Engineer: A tyrosine stands out at this site, on a target strand that runs into the C-terminal tail. The protein is an AsnC family transcriptional regulator from Candidatus Verstraetearchaeota, possibly just one domain of it.

The target sequence is MPEGCAEREPKIDDLDRKIIEILRSDGRASFRSIASKVGLSSVAVRERINKLLKENVIKGFFAHIDASKIGRGTSAIFDVIAEPSMIEKVGAEIAKFDEVVRVYERMSGSELHVHALFRNQKEMEDFIKDKLYKIPGIVNVKASLVLRRYKIDPSLSI

The starting 84-residue minibinder is PTRREIFEIIAEDLREGLKDILTEEEIQRMIDRVEEVMKDPSVESILVEVELEKKPDGWKRTVYVFYEDEDGEFNPIITIEKNQ

Analyst: That is the target's Tyr150. The binder's first strand pairs with the target strand carrying it, while the binder's first helix lies against the ring. All structures and effects here are computed predictions of the interface, not measurements.

Engineer: What does Phe74 to Trp do, in the binder's third strand?

Analyst: The variant is predicted to bind better and becomes the baseline. Phe74 only grazes the target's Arg149, whereas Trp rests against it, probably because the larger ring reaches farther. Contacts also shift elsewhere, with binder Leu14 meeting the target's Tyr150.

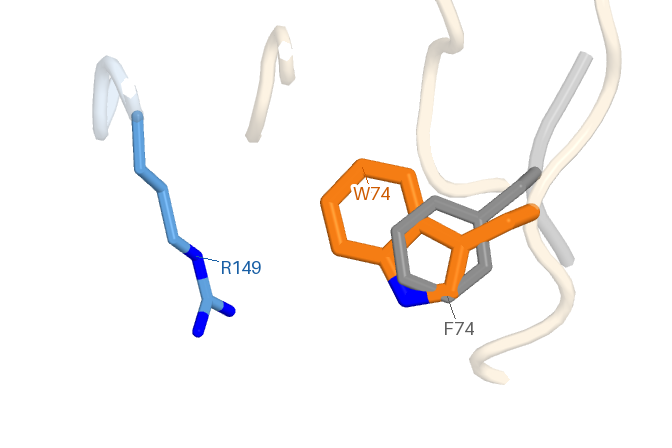
Phe74 to Trp beside the target's Arg149, with the old side chain gray, the new one orange and target residues blue. Each close-up shows one of several predicted models, with close polar atoms joined by dashes; the text goes by what most predictions agree on, which may be fewer bonds.

Engineer: And Lys54 to Met, in the first strand?

Analyst: That is predicted to bind worse, so Lys stays. Lys54 only brushes the target's Tyr133, Asn140 and Val141, while Met settles against Lys129 and Tyr133. The added contact doesn't explain the loss.

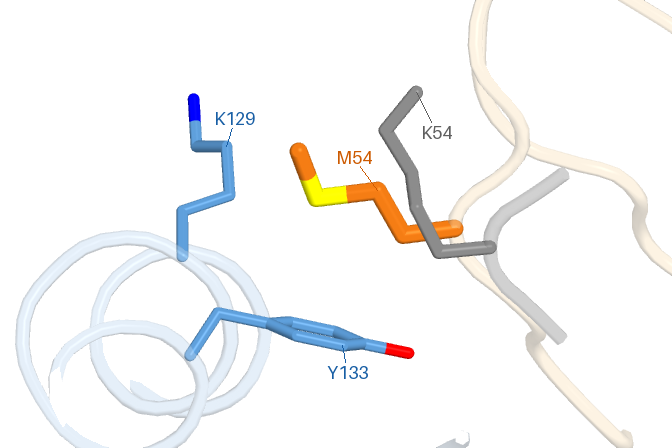
Lys54 to Met, with the target's Lys129 and Tyr133.

Engineer: What about Asp13 to Gln together with Glu44 to Asn?

Analyst: The pair is predicted to be severely damaging, and no reliable complex emerges. In the baseline, helical Asp13 forms a salt bridge with the target's Arg148 and a hydrogen bond with Tyr150. Glu44, in a loop, bonds to the target's Ile152 backbone and touches Pro154. Losing the salt bridge may matter, but this round cannot separate the substitutions.

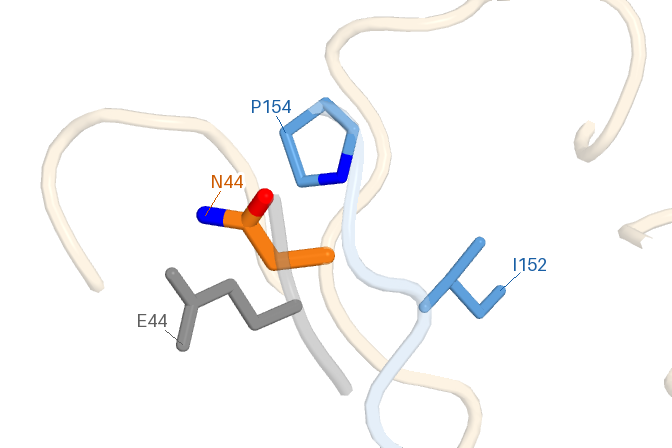
Glu44 to Asn, with the target's Ile152 and Pro154.

Engineer: How does Glu53 to Asp fare, in the first strand?

Analyst: It is predicted to bind far worse, with no dependable placement on the target. Glu53 hydrogen-bonds to the target's Asn140 and lies along Lys142. Asp keeps the charge but is a carbon shorter and less suited to strands, so reach or strand stability may be the problem.

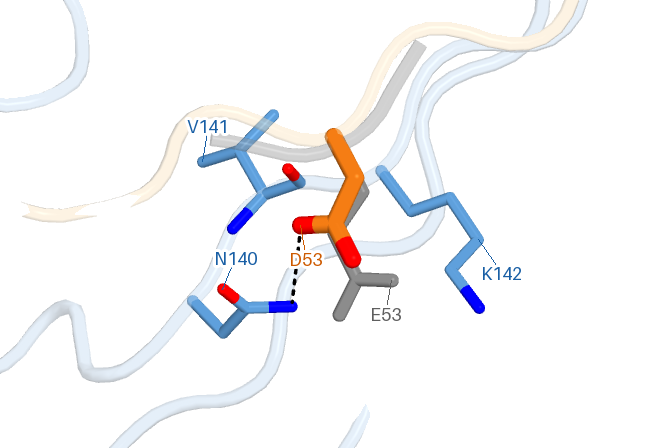
Glu53 to Asp, with the target's Asn140, Val141 and Lys142.

Engineer: Next door, what comes of Leu52 to Val?

Analyst: This is predicted to be tolerated, with no real change, and the baseline keeps Leu. Both residues make a backbone hydrogen bond to the target's Ala143. Val adds contact with Met124 and Glu125 on the target's helix, without a net benefit.

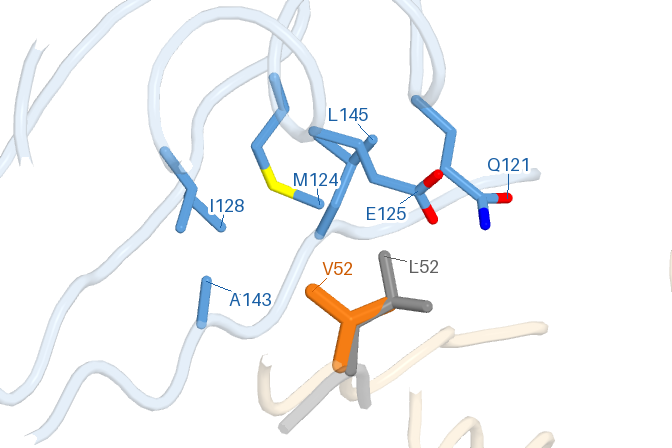
Leu52 to Val, with the target's Gln121, Met124, Glu125, Ile128, Ala143 and Leu145.

Engineer: What if the round is just Glu44 to Lys?

Analyst: Predicted binding is worse, and Glu stays. The backbone bond to the target's Ile152 survives, but contact with Pro154 goes, and binder Leu14 leaves Tyr150. Those losses may contribute, although other contacts form elsewhere.

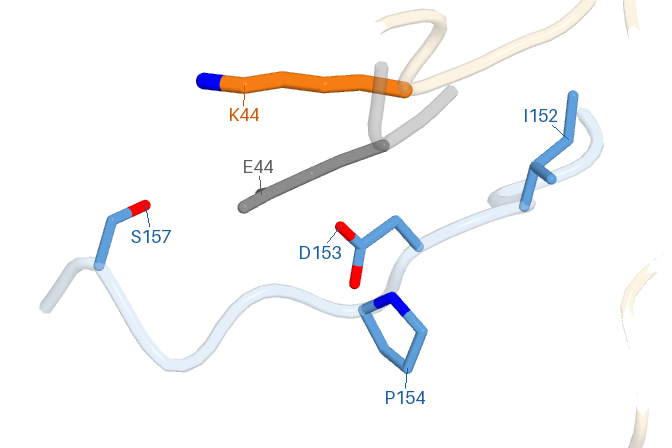
Glu44 to Lys, with the target's Ile152, Asp153, Pro154 and Ser157.

Engineer: And Val50 to Leu, midway along the first strand?

Analyst: That substitution is predicted to be advantageous, and it joins Trp74 in the baseline. Val50 bonds to the target's Leu145 backbone and touches Leu147. Leu keeps both interactions and also nestles against Leu145, so the longer hydrocarbon probably fills this hydrophobic patch more fully.

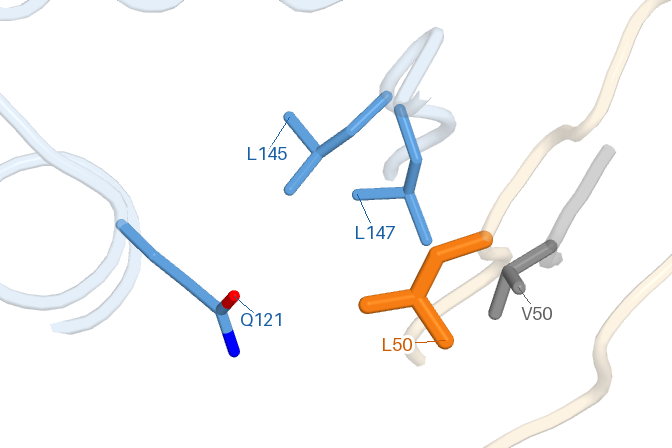
Val50 to Leu, with the target's Gln121, Leu145 and Leu147.

Engineer: What does Ser45 to Lys do, at the start of that strand?

Analyst: It is predicted to bind about as well, so Ser remains. Ser45 skims the target's Tyr150, Lys151 and Ile152, and Lys skims only Tyr150. Neither seems to contribute much through its side chain.

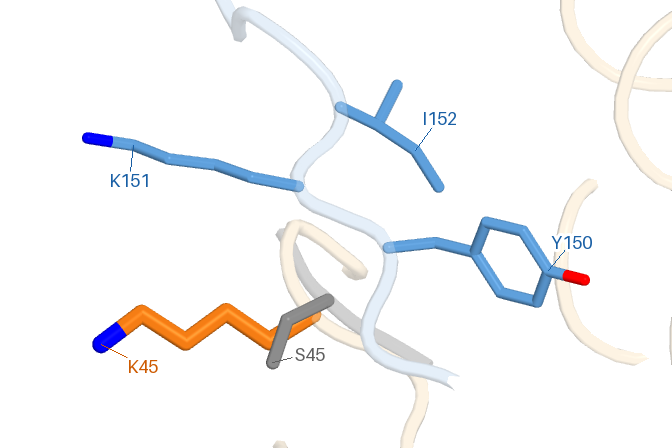
Ser45 to Lys, with the target's Tyr150, Lys151 and Ile152.

Engineer: How about Val48 to Tyr in the first strand, with Trp59 to Met in the second?

Analyst: Together they are predicted to bind much worse, and neither is kept. Tyr48 preserves Val's backbone bonds and side-chain contacts with the target's Leu147 and Arg148. Met59, however, has no lasting contact where Trp covers the target's Glu125, Ile128 and Lys129. Binder Leu14 and Ile46 also lose side-chain contact with Tyr150. Either the missing ring at 59 or the added bulk at 48 could be responsible.

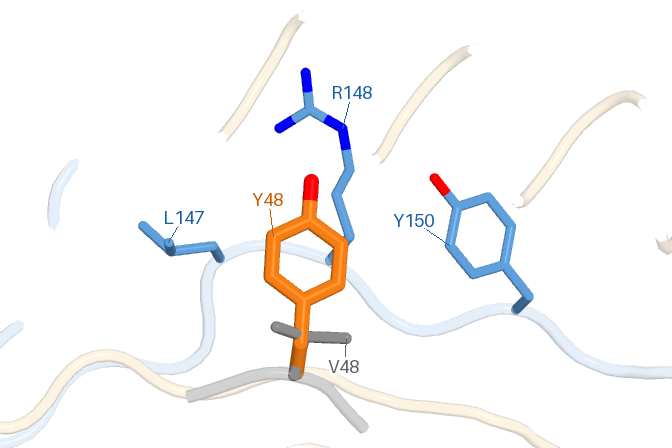
Val48 to Tyr, with the target's Leu147, Arg148 and Tyr150.

Engineer: What happens with Ile21 to Glu, in the first helix?

Analyst: The change is predicted to be neutral, leaving the baseline as it is. Ile21 has only glancing contact with the target's Leu147, as Glu does with Gln121. A position on the rim can presumably take a charge at little cost.

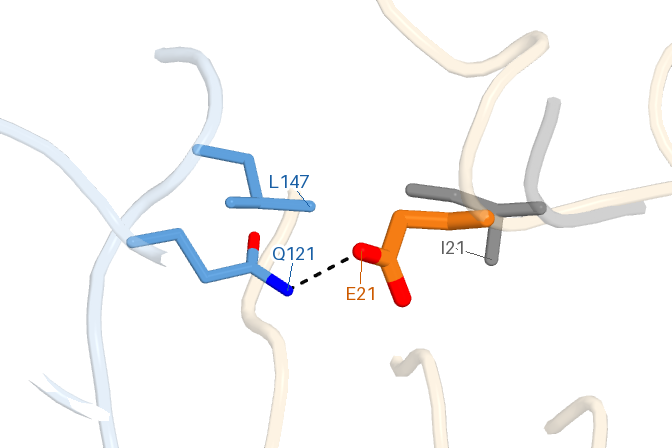
Ile21 to Glu, with the target's Gln121 and Leu147.

Engineer: And Thr2 to Ser combined with Glu51 to Pro?

Analyst: A large loss of binding is predicted, and the binder finds no convincing position. Thr2 merely brushes the target's Ser157 and Ile158, and Glu51 does likewise with Lys142, Ala143 and Ser144. But Glu51 sits inside the pairing strand, where proline would remove a backbone NH and distort the geometry. That makes proline the likelier cause, though it isn't isolated.

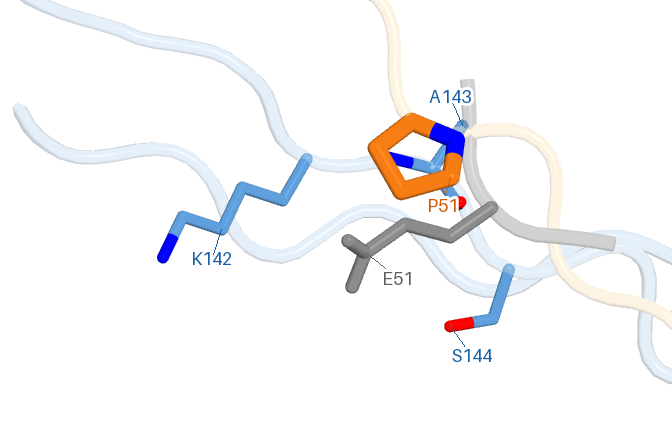
Glu51 to Pro, with the target's Lys142, Ala143 and Ser144.

Engineer: What about Pro41 to Leu, in the loop before that strand?

Analyst: It is predicted to be very damaging, leaving the bound arrangement uncertain. Pro41 leans on Ile158 at the end of the target's tail. Leu is hydrophobic too, so perhaps what matters is proline's rigid ring shaping the loop.

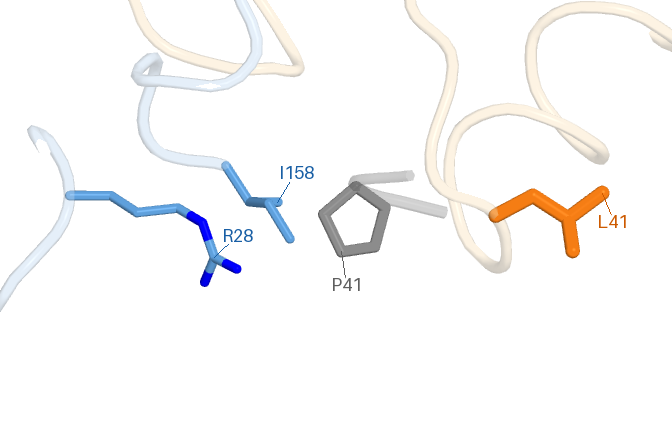
Pro41 to Leu, with the variant laid onto the earlier design's pose beside the target's Arg28 and Ile158.

Engineer: How does Leu50 to Asp turn out?

Analyst: The variant is predicted to bind far worse, with no trustworthy complex. Leu50 sits against the target's Leu145 and Leu147, where a carboxylate would probably lose water without gaining a partner. The order of Leu, then Val, then Asp fits a preference for hydrophobic filling.

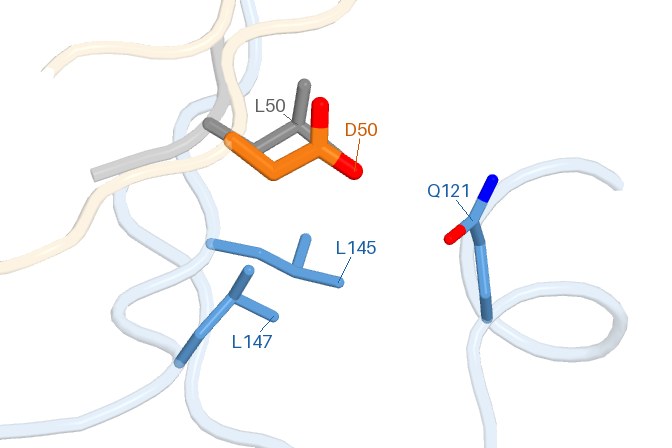
Leu50 to Asp, with the target's Gln121, Leu145 and Leu147.

Engineer: What does Glu44 to Lys do alongside Trp59 to Phe?

Analyst: The combination is predicted to be tolerated, about level with the baseline, and is not carried forward. Lys44 again loses the target's Pro154, while Phe59 keeps Trp's contacts with Glu125, Ile128 and Lys129, suggesting a smaller aromatic can serve. Binder Lys54 gains a backbone bond to the target's Val141. It is unclear why the earlier cost of Lys44 disappears, since the baseline has changed too.

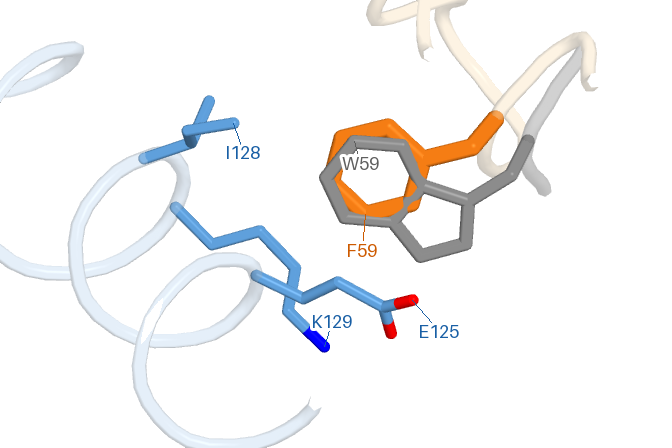
Trp59 to Phe, with the target's Glu125, Ile128 and Lys129.

Engineer: And Leu47 to Lys with Leu52 to Val, both in the first strand?

Analyst: This design is predicted to bind better, and both substitutions enter the baseline. Val52 keeps the backbone bond to the target's Ala143 and the contacts Leu now has with Met124 and Glu125, and also fits against Ala143. Lys47 retains the target's Val146 but trades contact with Arg149 for a close approach of like charges, which hardly explains a gain. Val52 alone was neutral on an earlier baseline and Lys47 has no round of its own, so neither gets sole credit.

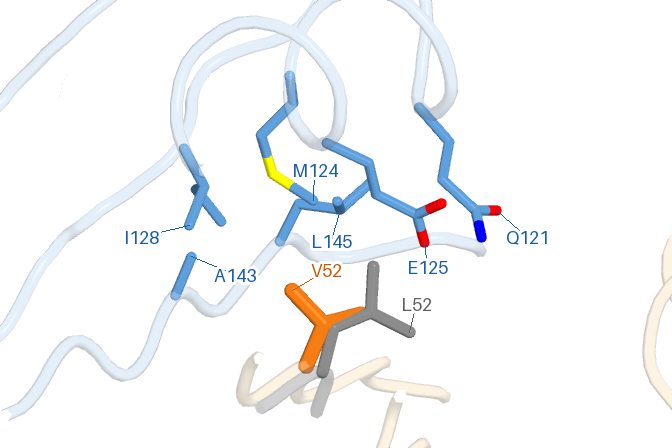
Leu52 to Val, with the target's Gln121, Met124, Glu125, Ile128, Ala143 and Leu145.

Engineer: What is the effect of Ile46 to Thr, in the same strand?

Analyst: Predicted binding is far worse, so Ile stays. Ile46 bonds to the target's Tyr150 backbone and presses against Tyr150 and Ile152. With Thr, the binder sits differently and this position has no consistent target contact. A smaller, polar side chain probably cannot hold that hydrophobic cluster together.

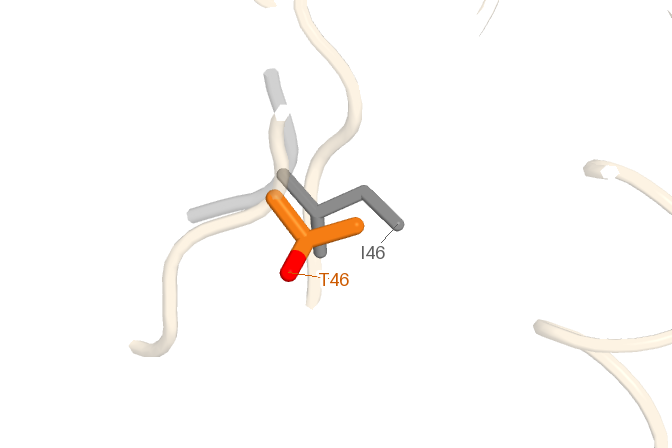
Ile46 to Thr, with the old binder laid onto the new pose and no target residue close enough to draw.

Engineer: Which design comes out best overall?

Analyst: The one carrying Phe74 to Trp, Val50 to Leu, Leu47 to Lys and Leu52 to Val. It is predicted to bind far better than the start, with a confidently modelled interface.

Its sequence is PTRREIFEIIAEDLREGLKDILTEEEIQRMIDRVEEVMKDPSVESIKVELEVEKKPDGWKRTVYVFYEDEDGEWNPIITIEKNQ

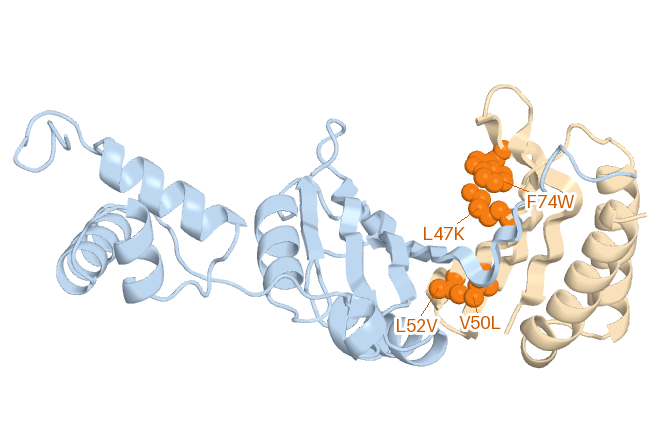
The whole final complex, with the target pale blue, the binder pale orange and side chains that differ from the start as orange spheres.

Engineer: So what does this target want from a binder?

Analyst: The predictions favor an unbroken strand pairing, with binder positions 44, 46, 48, 50 and 52 bonding to the target backbone from Ile152 to Ala143. Along it they favor hydrophobic side chains: Ile46 against the target's Tyr150 and Ile152, Leu50 by Leu145 and Leu147, and Val or Leu at 52 facing the target's helix.

Around that strand, they favor an aromatic at binder position 59 over the target's Ile128, Trp at 74, and the long acidic Glu53 reaching the target's Asn140. The best design also retains salt bridges from binder Asp13 to target Arg148 and binder Arg61 to target Glu125, though neither is tested alone. Binder positions 21 and 45 appear forgiving.

The predictions argue against Asp at 50 or 53, Thr at 46, Met at 54 and Leu in place of Pro41. Less certainly, they discourage Lys at 44 and proline within the pairing strand.